Remodelling a Minibinder Against Aspartate 1-Decarboxylase

The starting design was a helical minibinder of 94 residues, set against a mostly strand-lined face of its target, aspartate 1-decarboxylase. Nothing was tested at the bench: all structures and all effects on binding were predicted by a model.

Target sequence: MRIMLKSKIHRATVTEANVNYIGSITVDKVLMEKADILPGEKVMVVDNTNGNRLETYVLEGEENSGVICMNGGSAHLVNSGDLITLLAFEVTDEIKEPKKIIVDENNKFLKYL

Starting binder sequence: GFEEMKALAEEMIEAAKTFNLKALDYAFEYLYDNYSFNALSSDEAKELADLMFEAAEVLKEALAEDDSGDEEAEQEAKDDIRVFESIGRQAKKQ

Here is the predicted structure of the unmutated complex.
Amino acid sequence: MRIMLKSKIHRATVTEANVNYIGSITVDKVLMEKADILPGEKVMVVDNTNGNRLETYVLEGEENSGVICMNGGSAHLVNSGDLITLLAFEVTDEIKEPKKIIVDENNKFLKYL
Amino acid sequence: GFEEMKALAEEMIEAAKTFNLKALDYAFEYLYDNYSFNALSSDEAKELADLMFEAAEVLKEALAEDDSGDEEAEQEAKDDIRVFESIGRQAKKQ
């Protein structure tokens, strides 16, 4: 049994960072669906701009909004306007192709890699 | 550094000319994993943007001349054109 990459969203742009909310990351529902990420799922956030890394859980954002909002304590590590990569993992014995997506500057889905 | 990023962008242009979509996928992932746009000078960012827009135009030309009938490859090329243009716009904002 191994922890394997399941989902990756490359270099999305953080649209908002709110320290006064419960710790989480809000993600546009379309991106969650394309990358196979469910509400409440644990993700690793890698900030490509400053190098910080953190783990949190995902809240569902409005469909096609482009929202990527850092909530609570995560907003101390990741700033609005930063580029981030989201990673989700699964516990499995199988080698499966992860769902890796890239997005445009407005966080709209572009393609699978 | 920027010289390595420029060399990668030039390789992407060559891959676009030859309609080598697999090479483009590897290059996009490598670019996203290994380079940051926020460290570029204004001149470097402009040069990257120009190269990305050039790659998009070259791929449009290659797509227009493709007569394979491969609808999946045709759609992938259209997606790659949009990726090039998005990178170009992002670089231009730096």

The binder's second and fourth helices, with the loop following the second, formed the interface. Its acidic side chains paired with target lysines: D25, E76 and D80 with K111, E29 with K100, and D33 with K8. Binder Y32 and V83 rested against target I102, while binder S86 and R89 engaged target E105. Each design below was made from, and compared with, the best so far, called the parent. Replaced residues are always the binder's.

The first design combined V83->Y and R89->K. V83 had nestled against target I102, L110 and K111, and R89 had formed a salt bridge with target E105. The pair was predicted to be severely damaging, and no reliable pose emerged. Tyrosine may have been too large for the valine's space, although the shorter reach of lysine could also have mattered.

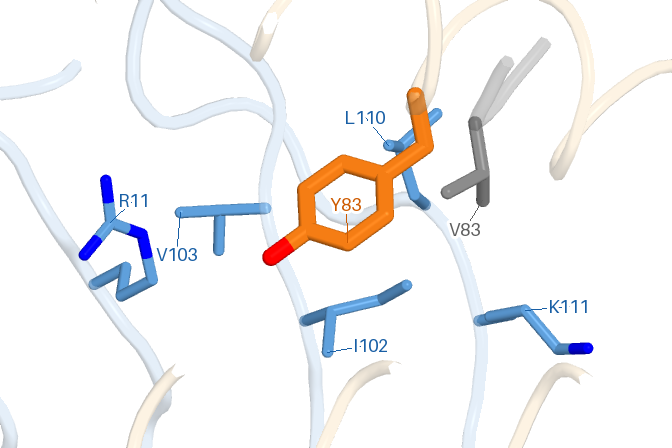
V83->Y near target I102, L110 and K111, with the old side chain gray, the new one orange and target residues blue. Each close-up shows one of several predicted models, with close polar atoms joined by dashes; the description keeps to bonds found in a majority of the models.

The second design carried E29->F and V83->T. E29 had paired with target K100 and leaned on L113, while V83 filled the patch beside target I102. By the model, this design was far less likely to bind, and its placement was uncertain. Phenylalanine removed a complementary charge and threonine put a hydroxyl among nonpolar groups, so either could have been responsible.

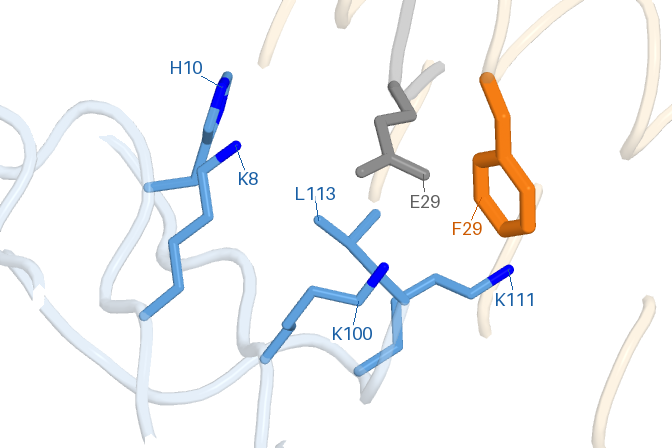
E29->F near target K100 and L113.

Next came D25->E and R89->Q, at residues that had formed salt bridges with target K111 and E105, respectively. The result was a large predicted loss, with no dependable pose. Glutamine lacks the charge to complement target E105, and glutamate, though still acidic, may have fitted less well than aspartate.

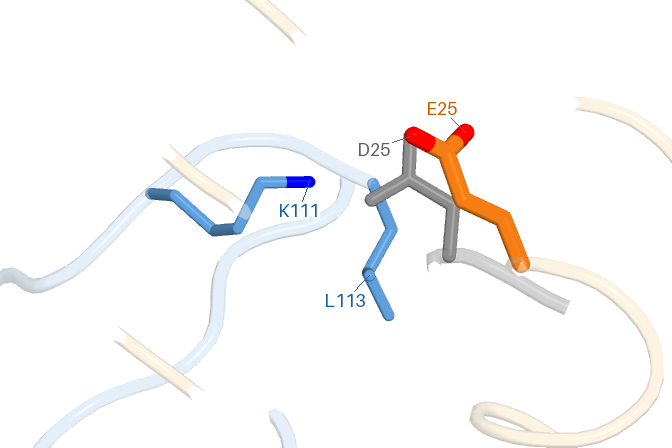
D25->E near target K111 and L113.

Another design brought together E29->I, D33->Q, F37->Y and V83->E. E29 and D33 had paired with target K100 and K8, F37 had grazed target R11, and V83 had lain against target I102 and L110. The combination was predicted to be very damaging, and the model could not place it. Stripping acids from beside lysines while adding one to a hydrophobic patch was a plausible cause.

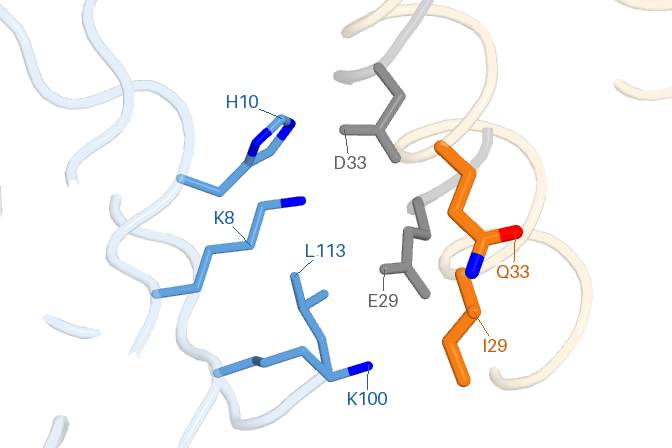
E29->I and D33->Q near target K8, H10, K100 and L113.

The fourth helix then received E76->D, D80->F, S86->E and Q90->M. Both acids had paired with target K111, S86 had hydrogen-bonded to the backbone and side chain of target E105, and Q90 had rested on that same glutamate. Binding became much less likely in the model, which found no convincing pose. F80 could not pair with a lysine, and E86 may have been repelled by target D104 and E105.

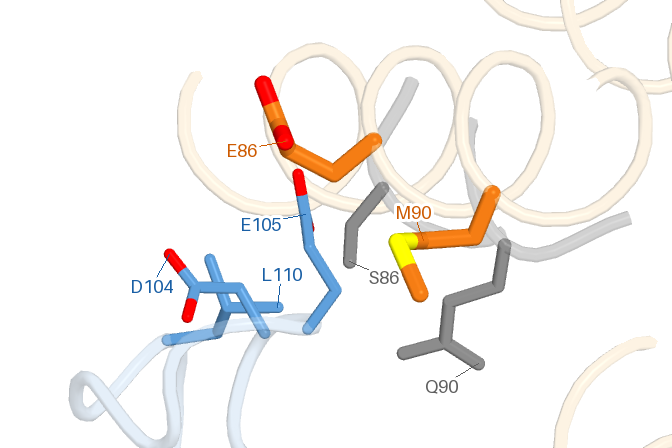
S86->E and Q90->M, laid onto the parent's pose, near target D104, E105 and L110.

In the next design, F37->Y accompanied D79->A. F37 had only brushed target R11, and D79 had lain against target K111 without a salt bridge. These replacements were predicted to be advantageous, and the design became the parent. Y37 now packed against target L83, and A79 kept the contact with target K111. The new loop contact may have helped, as may exchanging an unpaired acid for helix-favoring alanine.

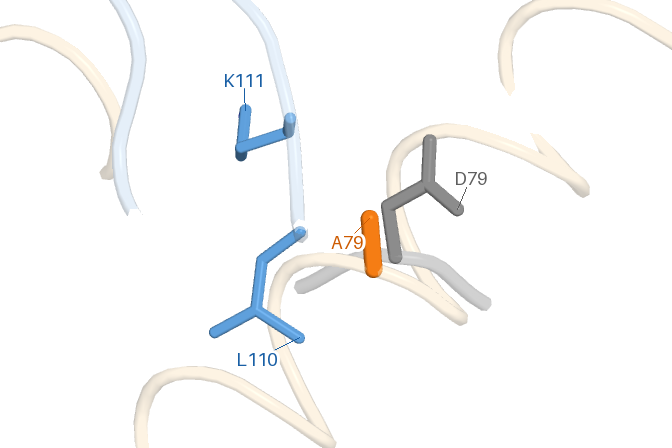
D79->A near target L110 and K111.

F28->M and D33->E followed. F28 had lightly touched target I102 and L113, and D33 had paired with target K8. The outcome was a predicted loss. M28 made only glancing contacts, while E33 reached both K8 and K100 of the target. However, binder Y32 and Y35 lost their backbone hydrogen bonds to target R11, and A79 left target K111. The added salt bridge apparently did not compensate for a shift in how the binder sat.

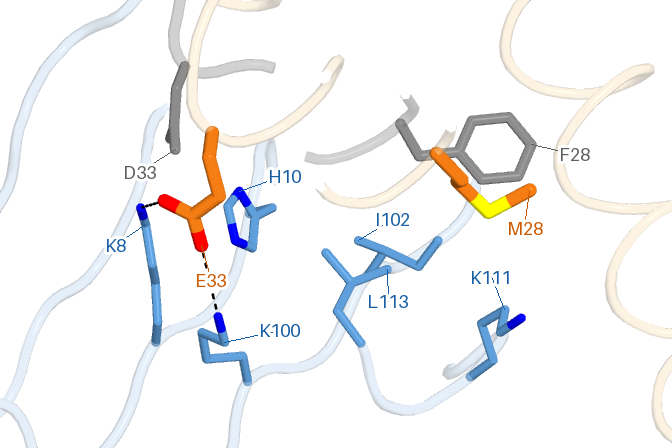
D33->E and F28->M near target K8, K100, I102 and L113.

A79->W was then paired with S86->R. A79 had touched target K111, and S86 had sat against target D104 while hydrogen-bonding to E105. The model judged this design far less likely to bind and gave it no trustworthy pose. Arginine suited the acidic target loop in charge, but both new side chains were probably too bulky for such close quarters.

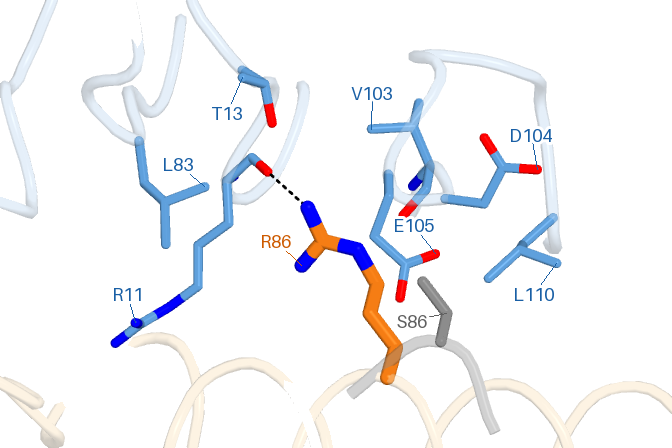
S86->R near target D104, E105 and L110.

The following design contained D25->I, E29->L, Y32->F and R82->K. D25 and E29 had paired with target K111 and K100, Y32 had covered target H10, R11 and I102, and R82 had rested on target L110. A large loss was predicted, and the pose was unresolved. Making the second helix more hydrophobic likely sacrificed useful charge pairing, though no single replacement could be blamed.

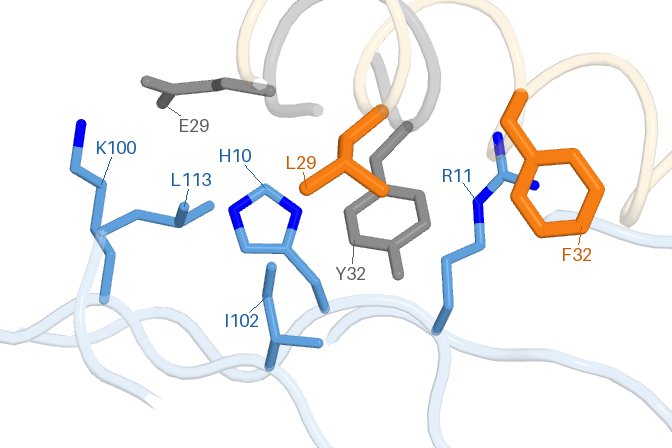
E29->L and Y32->F, laid onto the parent's pose, near target H10, R11, K100 and I102.

E29->L appeared again, now with E76->A. The original glutamates had formed salt bridges with target K100 and K111. This too was predicted to be severely damaging, leaving no reliable pose. Leucine might have preserved packing on target L113, but could not have offered the negative charge that K100 seemed to favor.

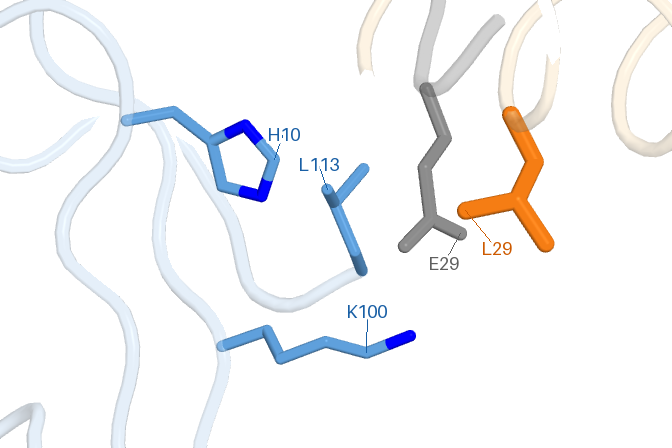
E29->L near target H10, K100 and L113.

D33->Q and E76->S exchanged the partners of target K8 and K111 for neutral polar residues. The design was less likely to bind, by the model. Q33 merely skimmed target K8 and H10, S76 scarcely reached target K111, and binder Y32 lost its backbone hydrogen bond to target R11. As with the D33->E design, this hinted that aspartate at 33 helped seat the helix.

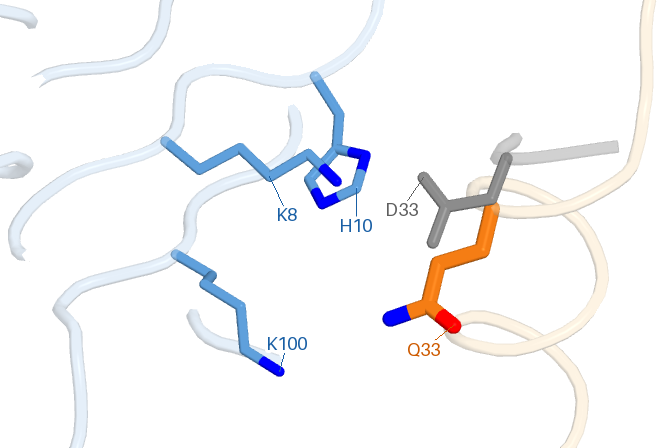
D33->Q near target K8, H10 and K100.

N20->D and A27->L altered residues that had no persistent contact with the target. They produced a predicted gain and were carried into a new parent. Neither new residue engaged the target, so contacts did not explain the result. Leucine may have improved packing within the binder.

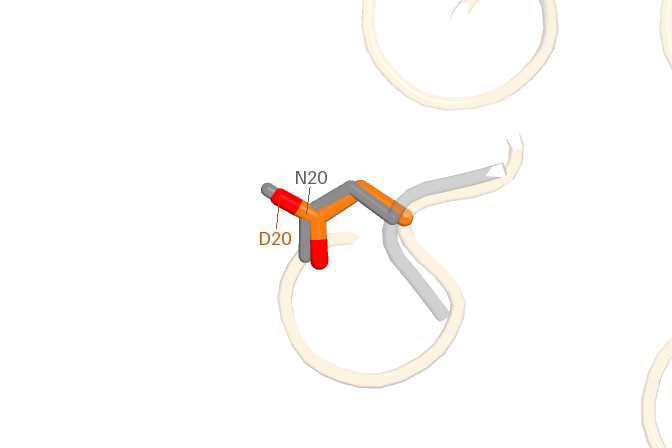
N20->D, with no target residue close enough to be drawn.

Y32->M was next combined with D80->S. Y32 had packed on target H10, R11 and I102, with a backbone hydrogen bond to R11, and D80 had paired with target K111. The predicted loss was large, and no pose was credible. Serine could not maintain the salt bridge, but this design alone could not separate that effect from the methionine's.

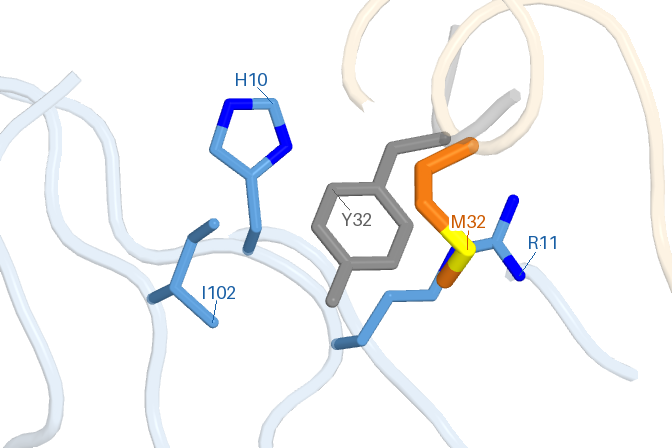
Y32->M, laid onto the parent's pose, near target H10, R11 and I102.

A further design made E29->T and V83->D, changing the partner of target K100 and the valine against target I102, L110 and K111. It was predicted to be highly damaging and could not be positioned with confidence. Threonine gave up the charge pair, and aspartate would probably have been costly to bury against nonpolar side chains.

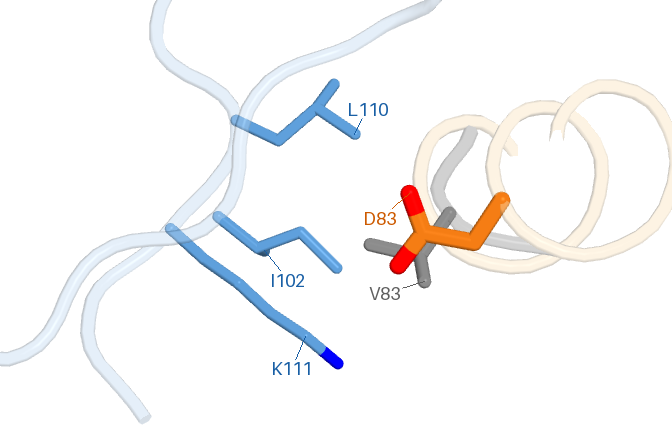
V83->D near target I102, L110 and K111.

Y32->M returned alongside Q75->E. Y32 had lain over target H10, R11 and I102, whereas Q75 had made no lasting target contact. The pair was predicted to be tolerated, with essentially no change, and the parent was retained. M32 reproduced the tyrosine's packing and backbone hydrogen bond, while the contacts of binder Y37 and N38 rearranged. The aromatic ring thus seemed dispensable, which pointed to D80->S as the likelier cause of the earlier loss.

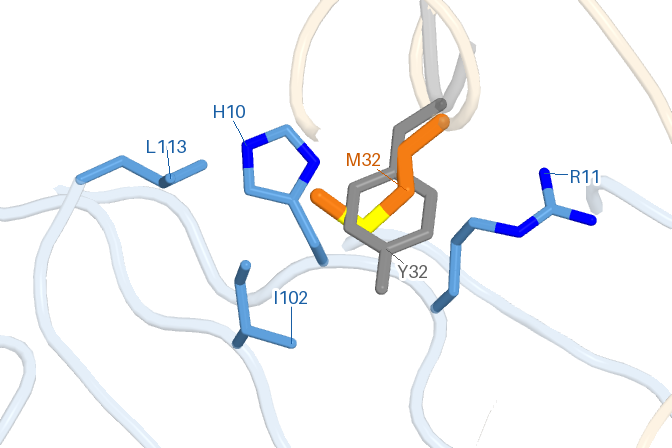
Y32->M near target H10, R11, I102 and L113.

Y32->M was also joined by E76->D, I87->M and A91->I. Y32 had the same contacts as before, E76 had paired with target K111, and the other two had no steady target partner. This set was predicted to be advantageous and became the parent. M32 again preserved the contacts, D76 only grazed target K111, and M87 and I91 did not engage the target. The contacts offered no explanation for the gain, but the salt bridge at 76 was evidently not essential here.

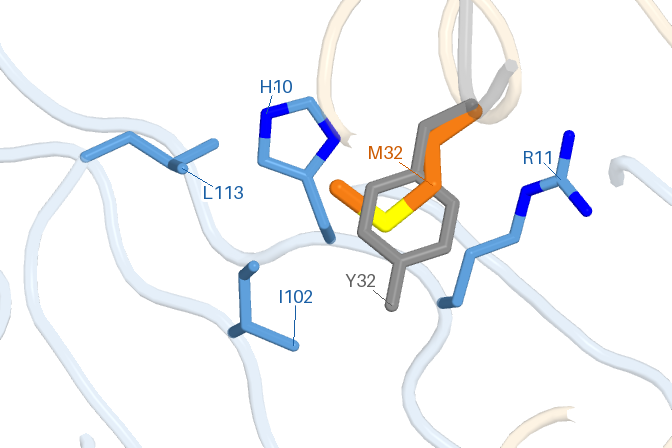
Y32->M near target H10, R11, I102 and L113.

A23->D was combined with A79->D. A23 had no stable target contact, and A79 had packed on target K111. By the model, the design was much less likely to bind, although D79 still touched that lysine and D23 made no steady contact. The interface did not account for so large a loss. Aspartate favors helices poorly, and either replacement may have unsettled the binder's fold.

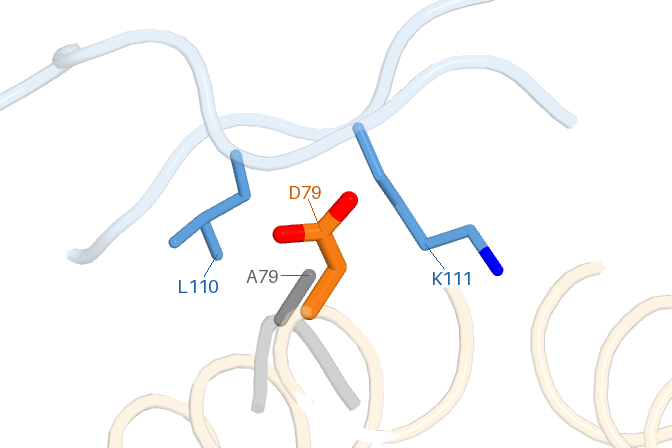
A79->D near target L110 and K111.

The best design overall carried N20->D, A27->L, Y32->M, F37->Y, E76->D, D79->A, I87->M and A91->I. It had a confidently modelled interface and was predicted to be far more likely to bind than the starting design.

Final binder sequence: GFEEMKALAEEMIEAAKTFDLKALDYLFEYLMDNYSYNALSSDEAKELADLMFEAAEVLKEALAEDDSGDEEAEQDAKADIRVFESMGRQIKKQ

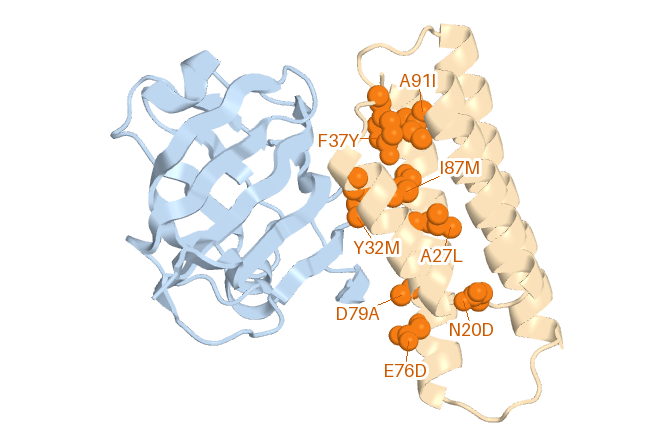
The final complex, with the target pale blue, the binder pale orange and side chains that differ from the start as orange spheres.

Since replacements always came in groups, the preferences of single positions remain inferences. The predictions favor a binder that meets the target's lysines with acids: D25 and D80 for K111, E29 for K100, and D33 for K8. They favor compact, nonpolar V83 against target I102 and L110, supported by binder F28 and R82, and methionine or tyrosine at 32 over target H10, R11 and I102. Backbone hydrogen bonds from binder positions 32 and 35 to target R11 should be preserved, along with Y37 against target L83 and the loop's contacts with target N48 and T49. Target E105 appears best served by small, hydrogen-bonding S86 and positively charged R89. The predictions argue against removing the acids at 25, 29, 33 or 80, placing polar or bulky groups at 83, crowding 79 or 86, and introducing aspartate at 23 and 79 together.